The target is an MD-2-related lipid-recognition domain-containing protein from a spider of the group Entelegynae. Its site spans strands and loops, with hydrophobic, aromatic and charged side chains. The design is a helical minibinder of 76 residues.

Target sequence: MIPTTSFLFLVVAAFSLAEAKKIEVLPCINNGGDVISVHVEPCDKEPCEIPKGTSAVISVKCISNVDAQKLRLSVWADLAGVELPYPGMKRDACKGKNITCPITKGQEINYVQNFEVRKFFPNVETKARFNLKTNDNQDKVVCCFRAPVKVVSAPDVKK

Starting binder: DEEELEEFELILEEMLEFLADDDDDELKALRAALRTILKRLRGKEISAEEVQEKVAFIEAFLEDFREDEDEDEEEQ

Modelled complex:
């Protein structure tokens, strides 16, 4: 009668050697608020190359110039001169993005968004626009930027 | 192919009609984008492959937009 060992649990400490890269972003055409920094993981070089069927994590720091009870995130991509809303983005920015609502004027906002590139997407070098707005009658921009990205073919198994 | 472009024209017109009564800011911008695509298609300034790429992107967005609405309605 040998007792079952209770210490066979494998705790895999995944050391990510790929750090989030601070990227240079472009302003939105209208008021973009106070964007402090944008980081993308993974990203080796700019424009960040994102293989089809994979995701990147976008981390954004900005300062709000408004009070808001609720927030909405709208993400857009330019496809050959036509800007289209990006699929798969949950609009309620108070849920799952590391934002605690309500926010107050002068507050630093640190939000996180998964950016999935689906397999059907075209290979394109484009700009993704991330527009964080109030989700109320004010309809005001909290922070907005455009991130250059390059959608690339999925890597094969040799890579 | 002109037959493919005619089919896409009908699809784009149907999408515009489906979205006509929605005041959502994203859907308003989508209607404007659809009108731009239609104008290029009618002027023969866009290939069927390019239209297909944009239509697939729009369809994916609309499918996910419905899922987002459904999650809000699941609250009792």
């Amino acid at each position: 009668m040998i007792p079952t060992t209770s210490f066979l649990f494998l705790v895999v400490a995944a050391f990510s050697l790929a750090e989030a890269k601070k990227i240079e972003v472009l302003p939105c055409i209208n008021n973009g608020g106070d964007v402090i920094s944008v980081h993308v993981e993974p990203c080796d070089k700019e424009p960040c190359e994102i293989p089809k069927g994979t995701s990147a994590v976008i981390s954004v720091k900005c300062i709000s110039n408004v009070d808001a009870q609720k927030l909405r995130l709208s993400v857009w991509a330019d496809l050959a001169g036509v800007e289209l809303p990006y699929p798969g983005m949950k609009r309620d920015a108070c849920k799952g993005k590391n934002i605690t609502c309500p926010i107050t004027k002068g507050q630093e906002i640190n939000y996180v968004q998964n950016f999935e590139v689906r397999k059907f997407f075209p290979n394109v070098e484009t700009k993704a626009r991330f527009n964080l707005k109030t989700n109320d009658n004010q309809d005001k921009v909290v922070c907005c930027f455009r991130a250059p990205v390059k959608v690339v073919s999925a890597p094969d198994v040799k890579k | 192919d002109e037959e493919e472009l005619e089919e896409f024209e009908l699809i784009l017109e149907e999408m515009l009609e489906f979205l006509a009564d929605d005041d959502d800011d994203e859907l308003k911008a989508l209607r404007a984008a659809l009108r731009t695509i239609l104008k290029r298609l009618r002027g023969k300034e866009i290939s069927a492959e390019e239209v297909q790429e944009k239509v697939a992107f729009i369809e994916a967005f609309l499918e996910d937009f419905r899922e987002d609405e459904d999650e809000d309605e699941e609250e009792q």

All structures and binding changes here are computed, and none is confirmed by measurement. Each trial is compared with the best design so far, initially the starting binder. Swaps are always in the binder, and every residue named with a number of 72 or above is the target's.

## Trial 1: Positions 60 and 61

Do Ala60→Met and Phe61→Met together reduce binding?

Prediction: Yes, sharply. In the binder's third helix, Ala60 originally rests against the target's Pro87 and Phe120, and Phe61 against Pro85 and Pro87. The variant cannot be placed on the target with confidence. Crowding at 60 or losing the ring at 61 could be responsible.

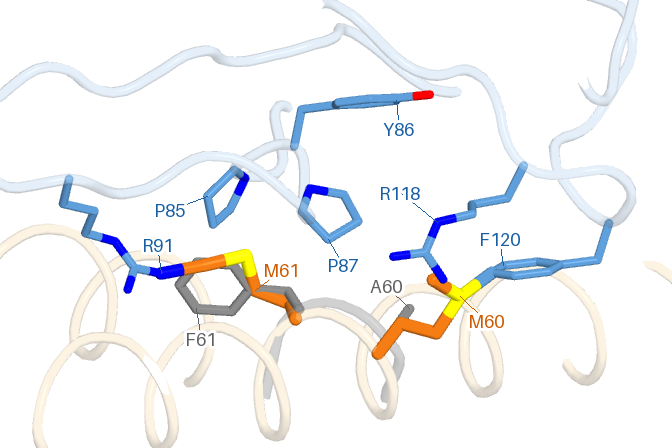
Ala60→Met and Phe61→Met near Pro85, Pro87 and Phe120, with old side chains gray, new ones orange and target residues blue. Here and below, any dashes link polar atoms that lie close in one sampled model; the description keeps to bonds found in a majority of the models.

## Trial 2: Position 40

Is binding tighter, looser or the same with Arg40→Ile?

Prediction: Much looser. From the second helix, Arg40 hydrogen-bonds to the backbone of the target's Ala80. Isoleucine's side chain cannot make that bond, which may be why no reliable bound arrangement emerges.

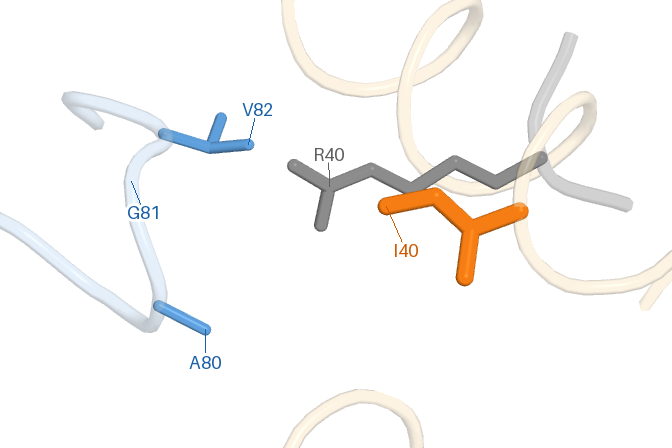
Arg40→Ile beside the target's Ala80, Gly81 and Val82.

## Trial 3: Position 26

What does Glu26→Arg do to affinity?

Prediction: It lowers it greatly. Glu26, in the second helix, forms a salt bridge with the target's Arg72, hydrogen-bonds to Ser74 and leans on Trp76. Arginine probably turns attraction into repulsion, and the complex can no longer be modelled confidently.

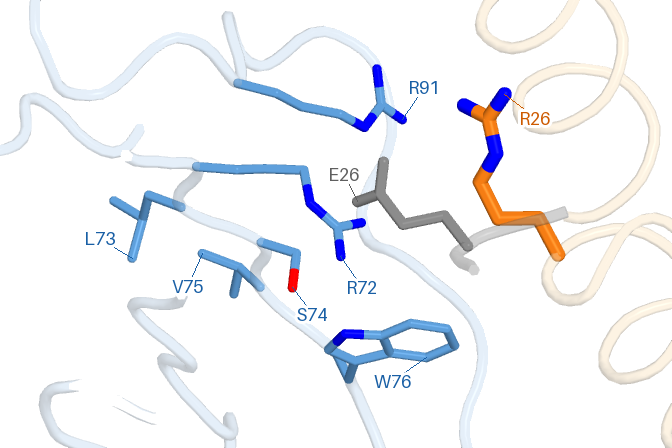
Glu26→Arg near the target's Arg72, Ser74 and Trp76.

## Trial 4: Position 25

Would you expect Asp25→Ser to loosen the binder's hold?

Prediction: No, it tightens it. Asp25, in the second helix, pairs with the target's Lys133 but also sits near the negative Asp139. Neutral serine hydrogen-bonds to both. Relieving the repulsion seems to outweigh losing the salt bridge, along with Glu26's contact with Trp76 and Lys54's with Leu79. Ser25 is carried forward in the new best design so far.

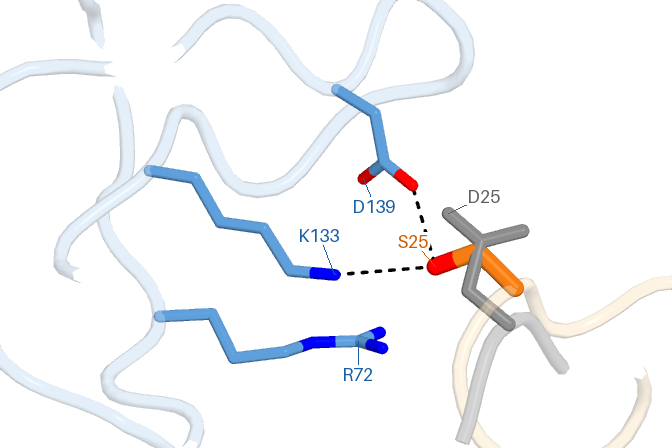
Asp25→Ser with the target's Lys133 and Asp139.

## Trial 5: Position 24

Should we expect Asp24→Ser to boost binding?

Prediction: No, expect a decline. Asp24, in a binder loop, forms a salt bridge with the target's Arg72, whereas serine finds no lasting partner. Glu26 also loses its bond to Ser74, although the Trp76 and Leu79 contacts return. Here, serine apparently removes a useful charge with no repulsion to relieve.

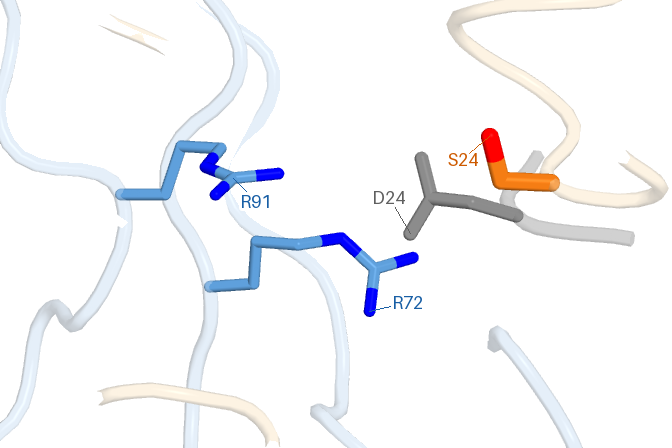
Asp24→Ser near the target's Arg72 and Arg91.

## Trial 6: Positions 36 and 54

Do Thr36→Ser and Lys54→Arg reduce binding?

Prediction: Yes, by a lot. Position 36, in the second helix, only grazes the target's Val82 either way. In the third helix, Lys54 lies against Val82 and Leu84. Arg54 keeps Leu84 and trades Val82 for Leu79, hydrogen-bonding to its backbone. These contacts do not explain the drop.

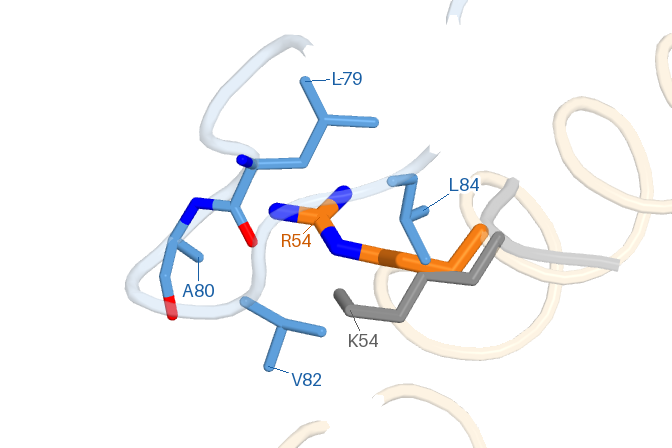
Lys54→Arg among the target's Leu79, Val82 and Leu84.

## Trial 7: Positions 53 and 60

What is the verdict on Glu53→Trp with Ala60→Lys: tighter, looser or the same?

Prediction: About the same. In the third helix, Trp53 keeps glutamate's contact with the target's Pro122 and adds Leu79 and Ala80. Lys60 keeps Pro87, but loses Phe120 and brings positive charge near Arg118. Elsewhere, Glu26 and Arg40 gain contacts while Lys54 and Phe57 shed some. Gains and losses may cancel.

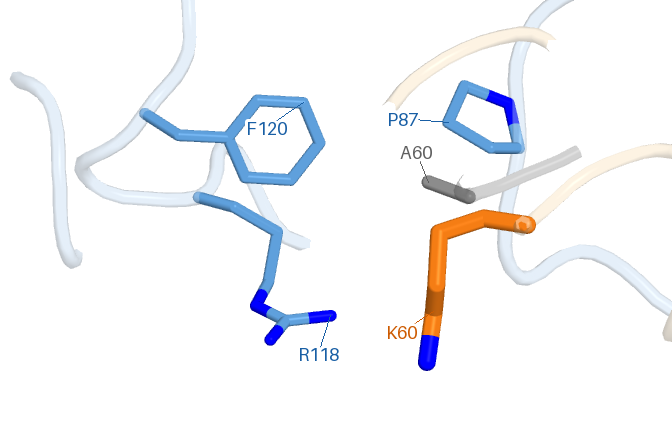
Ala60→Lys near the target's Pro87, Arg118 and Phe120.

## Trial 8: Position 26

With Ser25 in place, what does Glu26→Arg do to affinity?

Prediction: It lowers it steeply again. The swap removes the acid that engages the target's Arg72 and Ser74, and leaves no trustworthy model of the complex. Positive charge seems unwelcome here whichever neighbor occupies position 25.

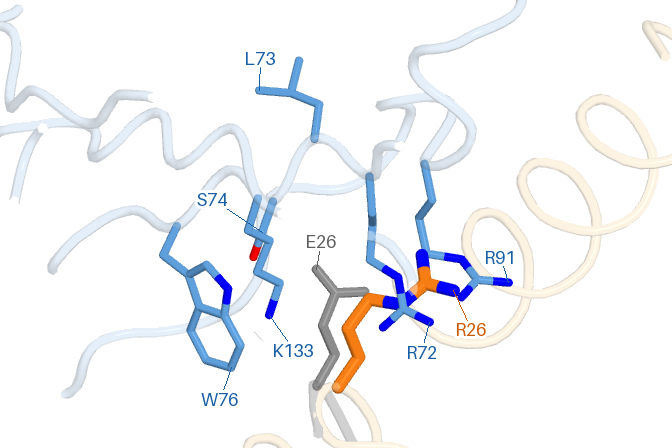
Glu26→Arg, laid onto the earlier design's pose, near the target's Arg72, Ser74, Arg91 and Lys133.

## Trial 9: Position 54

Would you expect Lys54→Met to loosen the hold?

Prediction: No, it is essentially unchanged. Methionine keeps lysine's contacts with the target's Val82 and Leu84 and adds Leu79 and Ala80. A nonpolar chain suits these neighbors, yet the extra contact brings no clear gain. Lysine's charge appears dispensable.

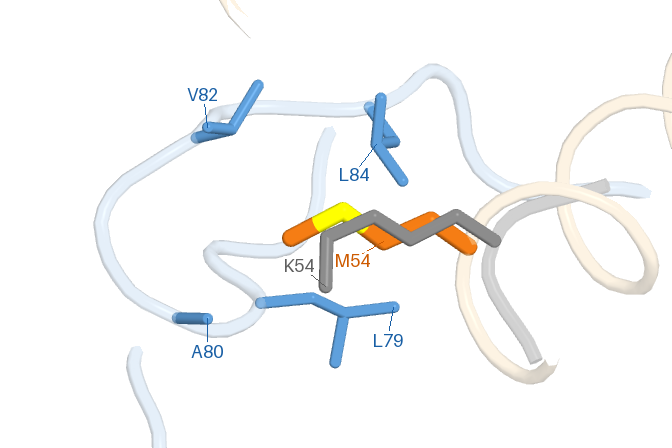
Lys54→Met among the target's Leu79, Ala80, Val82 and Leu84.

## Trial 10: Position 40

Should we expect Arg40→His to boost binding?

Prediction: No, a decline is likely. The hydrogen bond to the target's Ala80 backbone disappears, and histidine merely brushes Val82. Together with the isoleucine result, this suggests the position needs both reach and a hydrogen-bond donor.

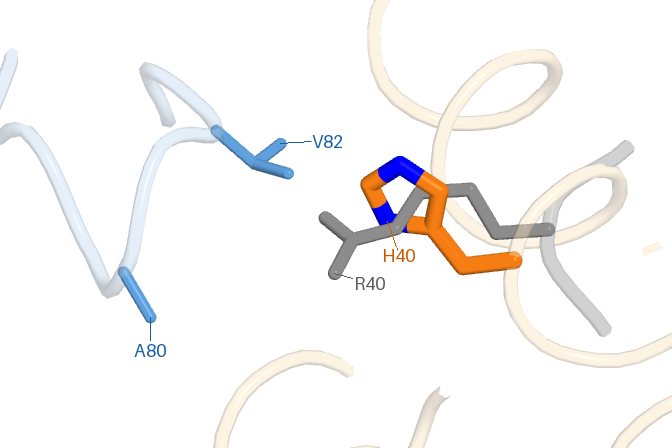
Arg40→His near the target's Ala80 and Val82.

## Trial 11: Positions 26 and 54

Do Glu26→Asp and Lys54→Gln reduce binding?

Prediction: No, they increase it. The shorter Asp26 keeps the target's Arg72 and Ser74, adds salt bridges to Arg91 and Lys133, and touches Trp76. Gln54 retains Leu84 and trades Val82 for Leu79, hydrogen-bonding to its backbone. The binder's Glu50 also settles against Ala80.

Better charge pairing is a plausible cause, but neither swap is tested alone. Arg54 makes the same contacts as Gln54 in a much poorer variant, so that backbone bond is no guarantee. Both swaps join Ser25 in the best design so far.

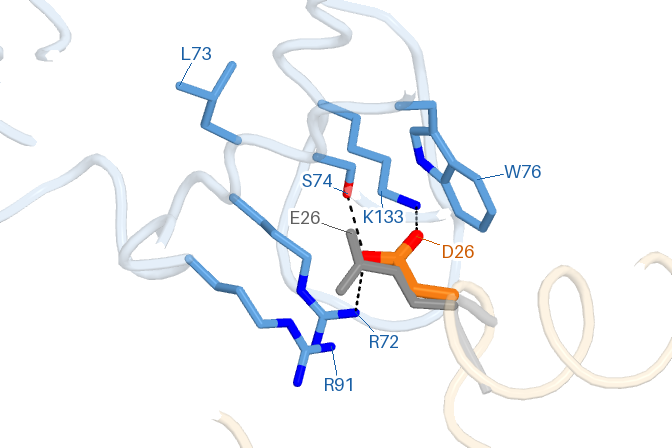
Glu26→Asp among the target's Arg72, Ser74, Trp76, Arg91 and Lys133.

## Trial 12: Positions 36 and 61

Is binding tighter, looser or the same with Thr36→Lys and Phe61→Trp?

Prediction: Much the same. Lys36 makes fuller contact with the target's Val82 than threonine does, and Trp61 covers Pro85 and Pro87 as phenylalanine does. Asp26 slips off Trp76 and Asp64 stops resting on Gly88, perhaps offsetting any gain.

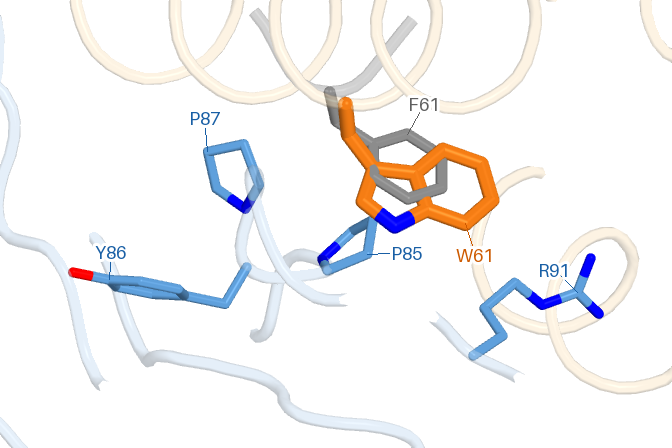
Phe61→Trp beside the target's Pro85 and Pro87.

## Trial 13: Positions 34 and 56

What do Leu34→Ile and Ala56→Met do to affinity?

Prediction: Nothing meaningful. Position 34, in the second helix, has no persistent target contact with either residue. In the third helix, Met56 meets the target's Phe120 just as alanine does, so the longer chain seems to fit without finding a new partner.

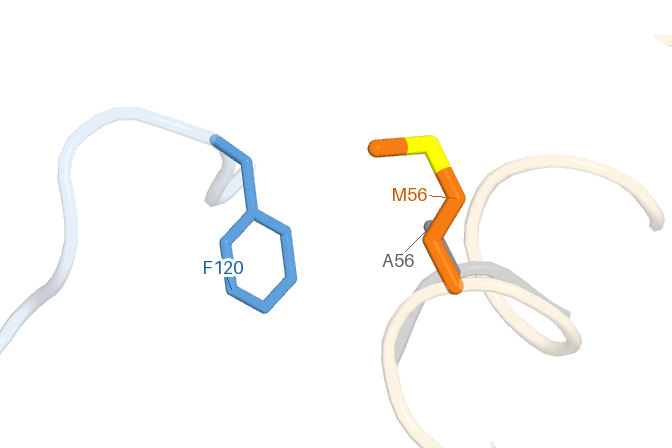
Ala56→Met beside the target's Phe120.

## Trial 14: Positions 29 and 61

Would you expect Ala29→Lys and Phe61→Trp to loosen the hold?

Prediction: No, it holds steady. In the second helix, Lys29 keeps alanine's contact with the target's Trp76 and gains a salt bridge to Glu83, but approaches the positive Arg129. Attraction and repulsion may balance. Trp61 stays on the prolines, and Asp64 again loses its packing against Gly88.

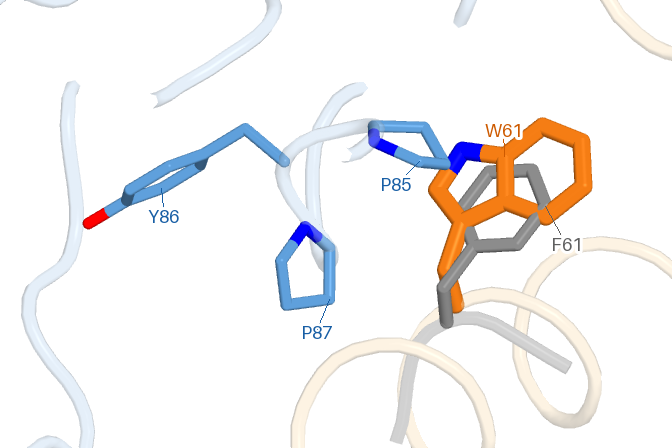
Phe61→Trp with the target's Pro85, Tyr86 and Pro87.

## Trial 15: Positions 29 and 37

Should we expect Ala29→Arg and Ile37→Trp to boost binding?

Prediction: No, expect a steep decline. Arg29 has the same partners as Lys29. Trp37, in the second helix, still touches the target's Val82, but Glu50 leaves Ala80 and Gln54 loses its bond to Leu79. The bulky ring may pry this region apart, although the paired swaps leave the cause uncertain.

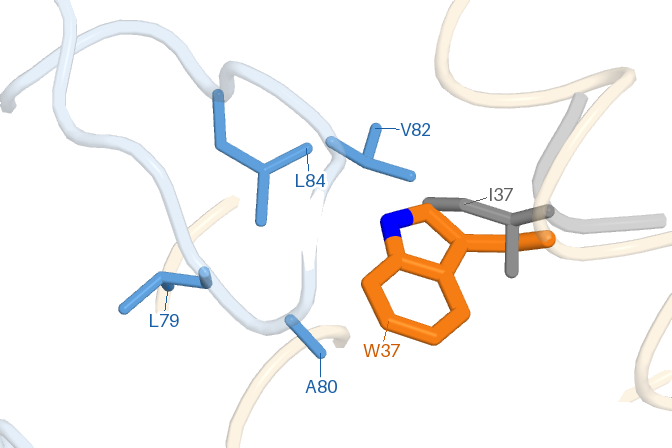
Ile37→Trp near the target's Leu79, Ala80 and Val82.

## Trial 16: Positions 33 and 68

Do Ala33→Ser and Asp68→Glu reduce binding?

Prediction: No, binding holds. In the second helix, Ala33 skims the target's Val82, Glu83 and Leu84, while serine hydrogen-bonds to Glu83's backbone. In the third, Asp68 scarcely reaches Lys90, while glutamate bonds to Arg91's backbone. The new bonds may simply replace bonds to water.

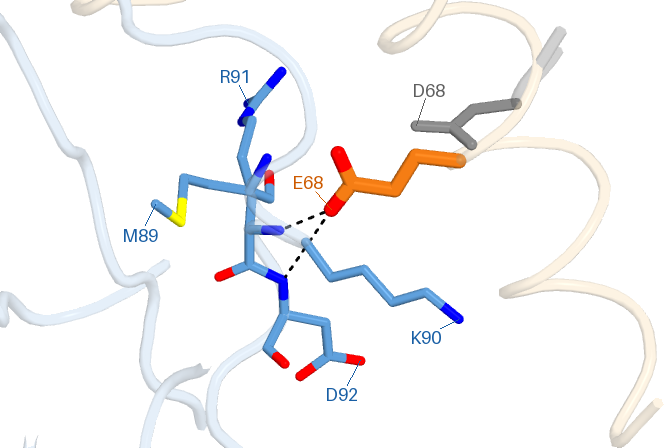
Asp68→Glu near the target's Lys90 and Arg91.

## Trial 17: Positions 14 and 68

What is the verdict on Glu14→Gln with Asp68→Glu: tighter, looser or the same?

Prediction: About the same. Position 14, in the first helix, has no stable target contact before or after. Glu68 now forms a salt bridge with the target's Arg91, which may add little because Asp24 and Asp26 already pair with it.

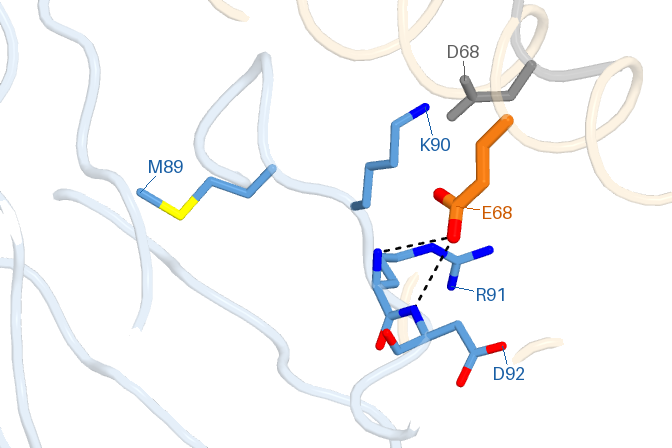
Asp68→Glu alongside the target's Lys90, Arg91 and Asp92.

## Trial 18: Position 61

What does Phe61→Trp alone do to affinity?

Prediction: It leaves it about level. Either ring lies against the target's Pro85 and Pro87, a common pairing of aromatic and proline rings. Asp64 again loses its packing against Gly88, and the larger ring offers no evident advantage.

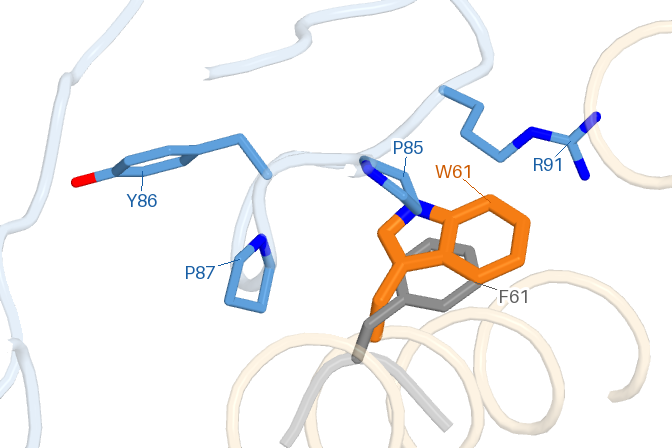
Phe61→Trp near the target's Pro85, Pro87 and Arg91.

## What this target wants

The best design overall comes from trial 11. It carries Asp25→Ser, Glu26→Asp and Lys54→Gln, has a confidently modelled interface, and is predicted to bind far better than the start.

Final binder: DEEELEEFELILEEMLEFLADDDDSDLKALRAALRTILKRLRGKEISAEEVQEQVAFIEAFLEDFREDEDEDEEEQ

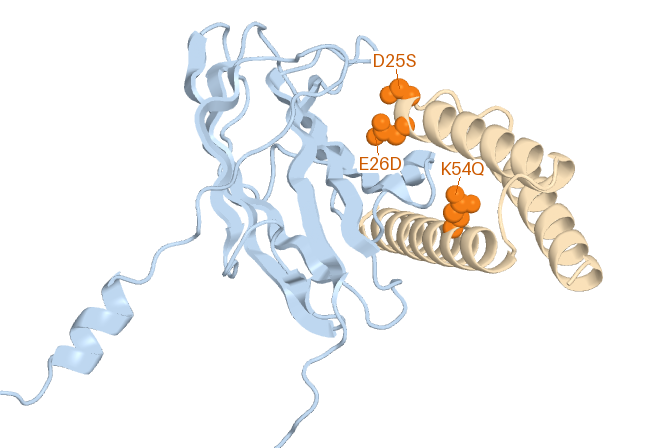
The final complex, with the target pale blue, the binder pale orange and side chains that differ from the start as orange spheres.

The predictions favor acids at binder positions 24 and 26, facing the target's Arg72 and Arg91, with a small, neutral hydrogen-bonding residue at 25 between Lys133 and Asp139. They also favor Arg40, which reaches Ala80's backbone. At 54, glutamine accompanies Asp26 in the best design, and methionine is tolerated in place of lysine.

Along the hydrophobic stretch, the models support Ile37 against Val82 and an aromatic ring at 61 against Pro85 and Pro87. Phe57 nestles among Ala77, Leu79, Leu84, Tyr86, Pro87 and Phe121, while Asp64 and Glu71 pair with Arg118 and Lys90, though these binder positions are never varied. Extra bulk at 56 or 61 and extra polar contacts at 33 or 68 bring no predicted gain.

The predictions argue against arginine at 26, removing the acid at 24, and shortening Arg40. They also disfavor Met60 with Met61, Ser36 with Arg54, and Arg29 with Trp37, although the blame within each pair remains unresolved.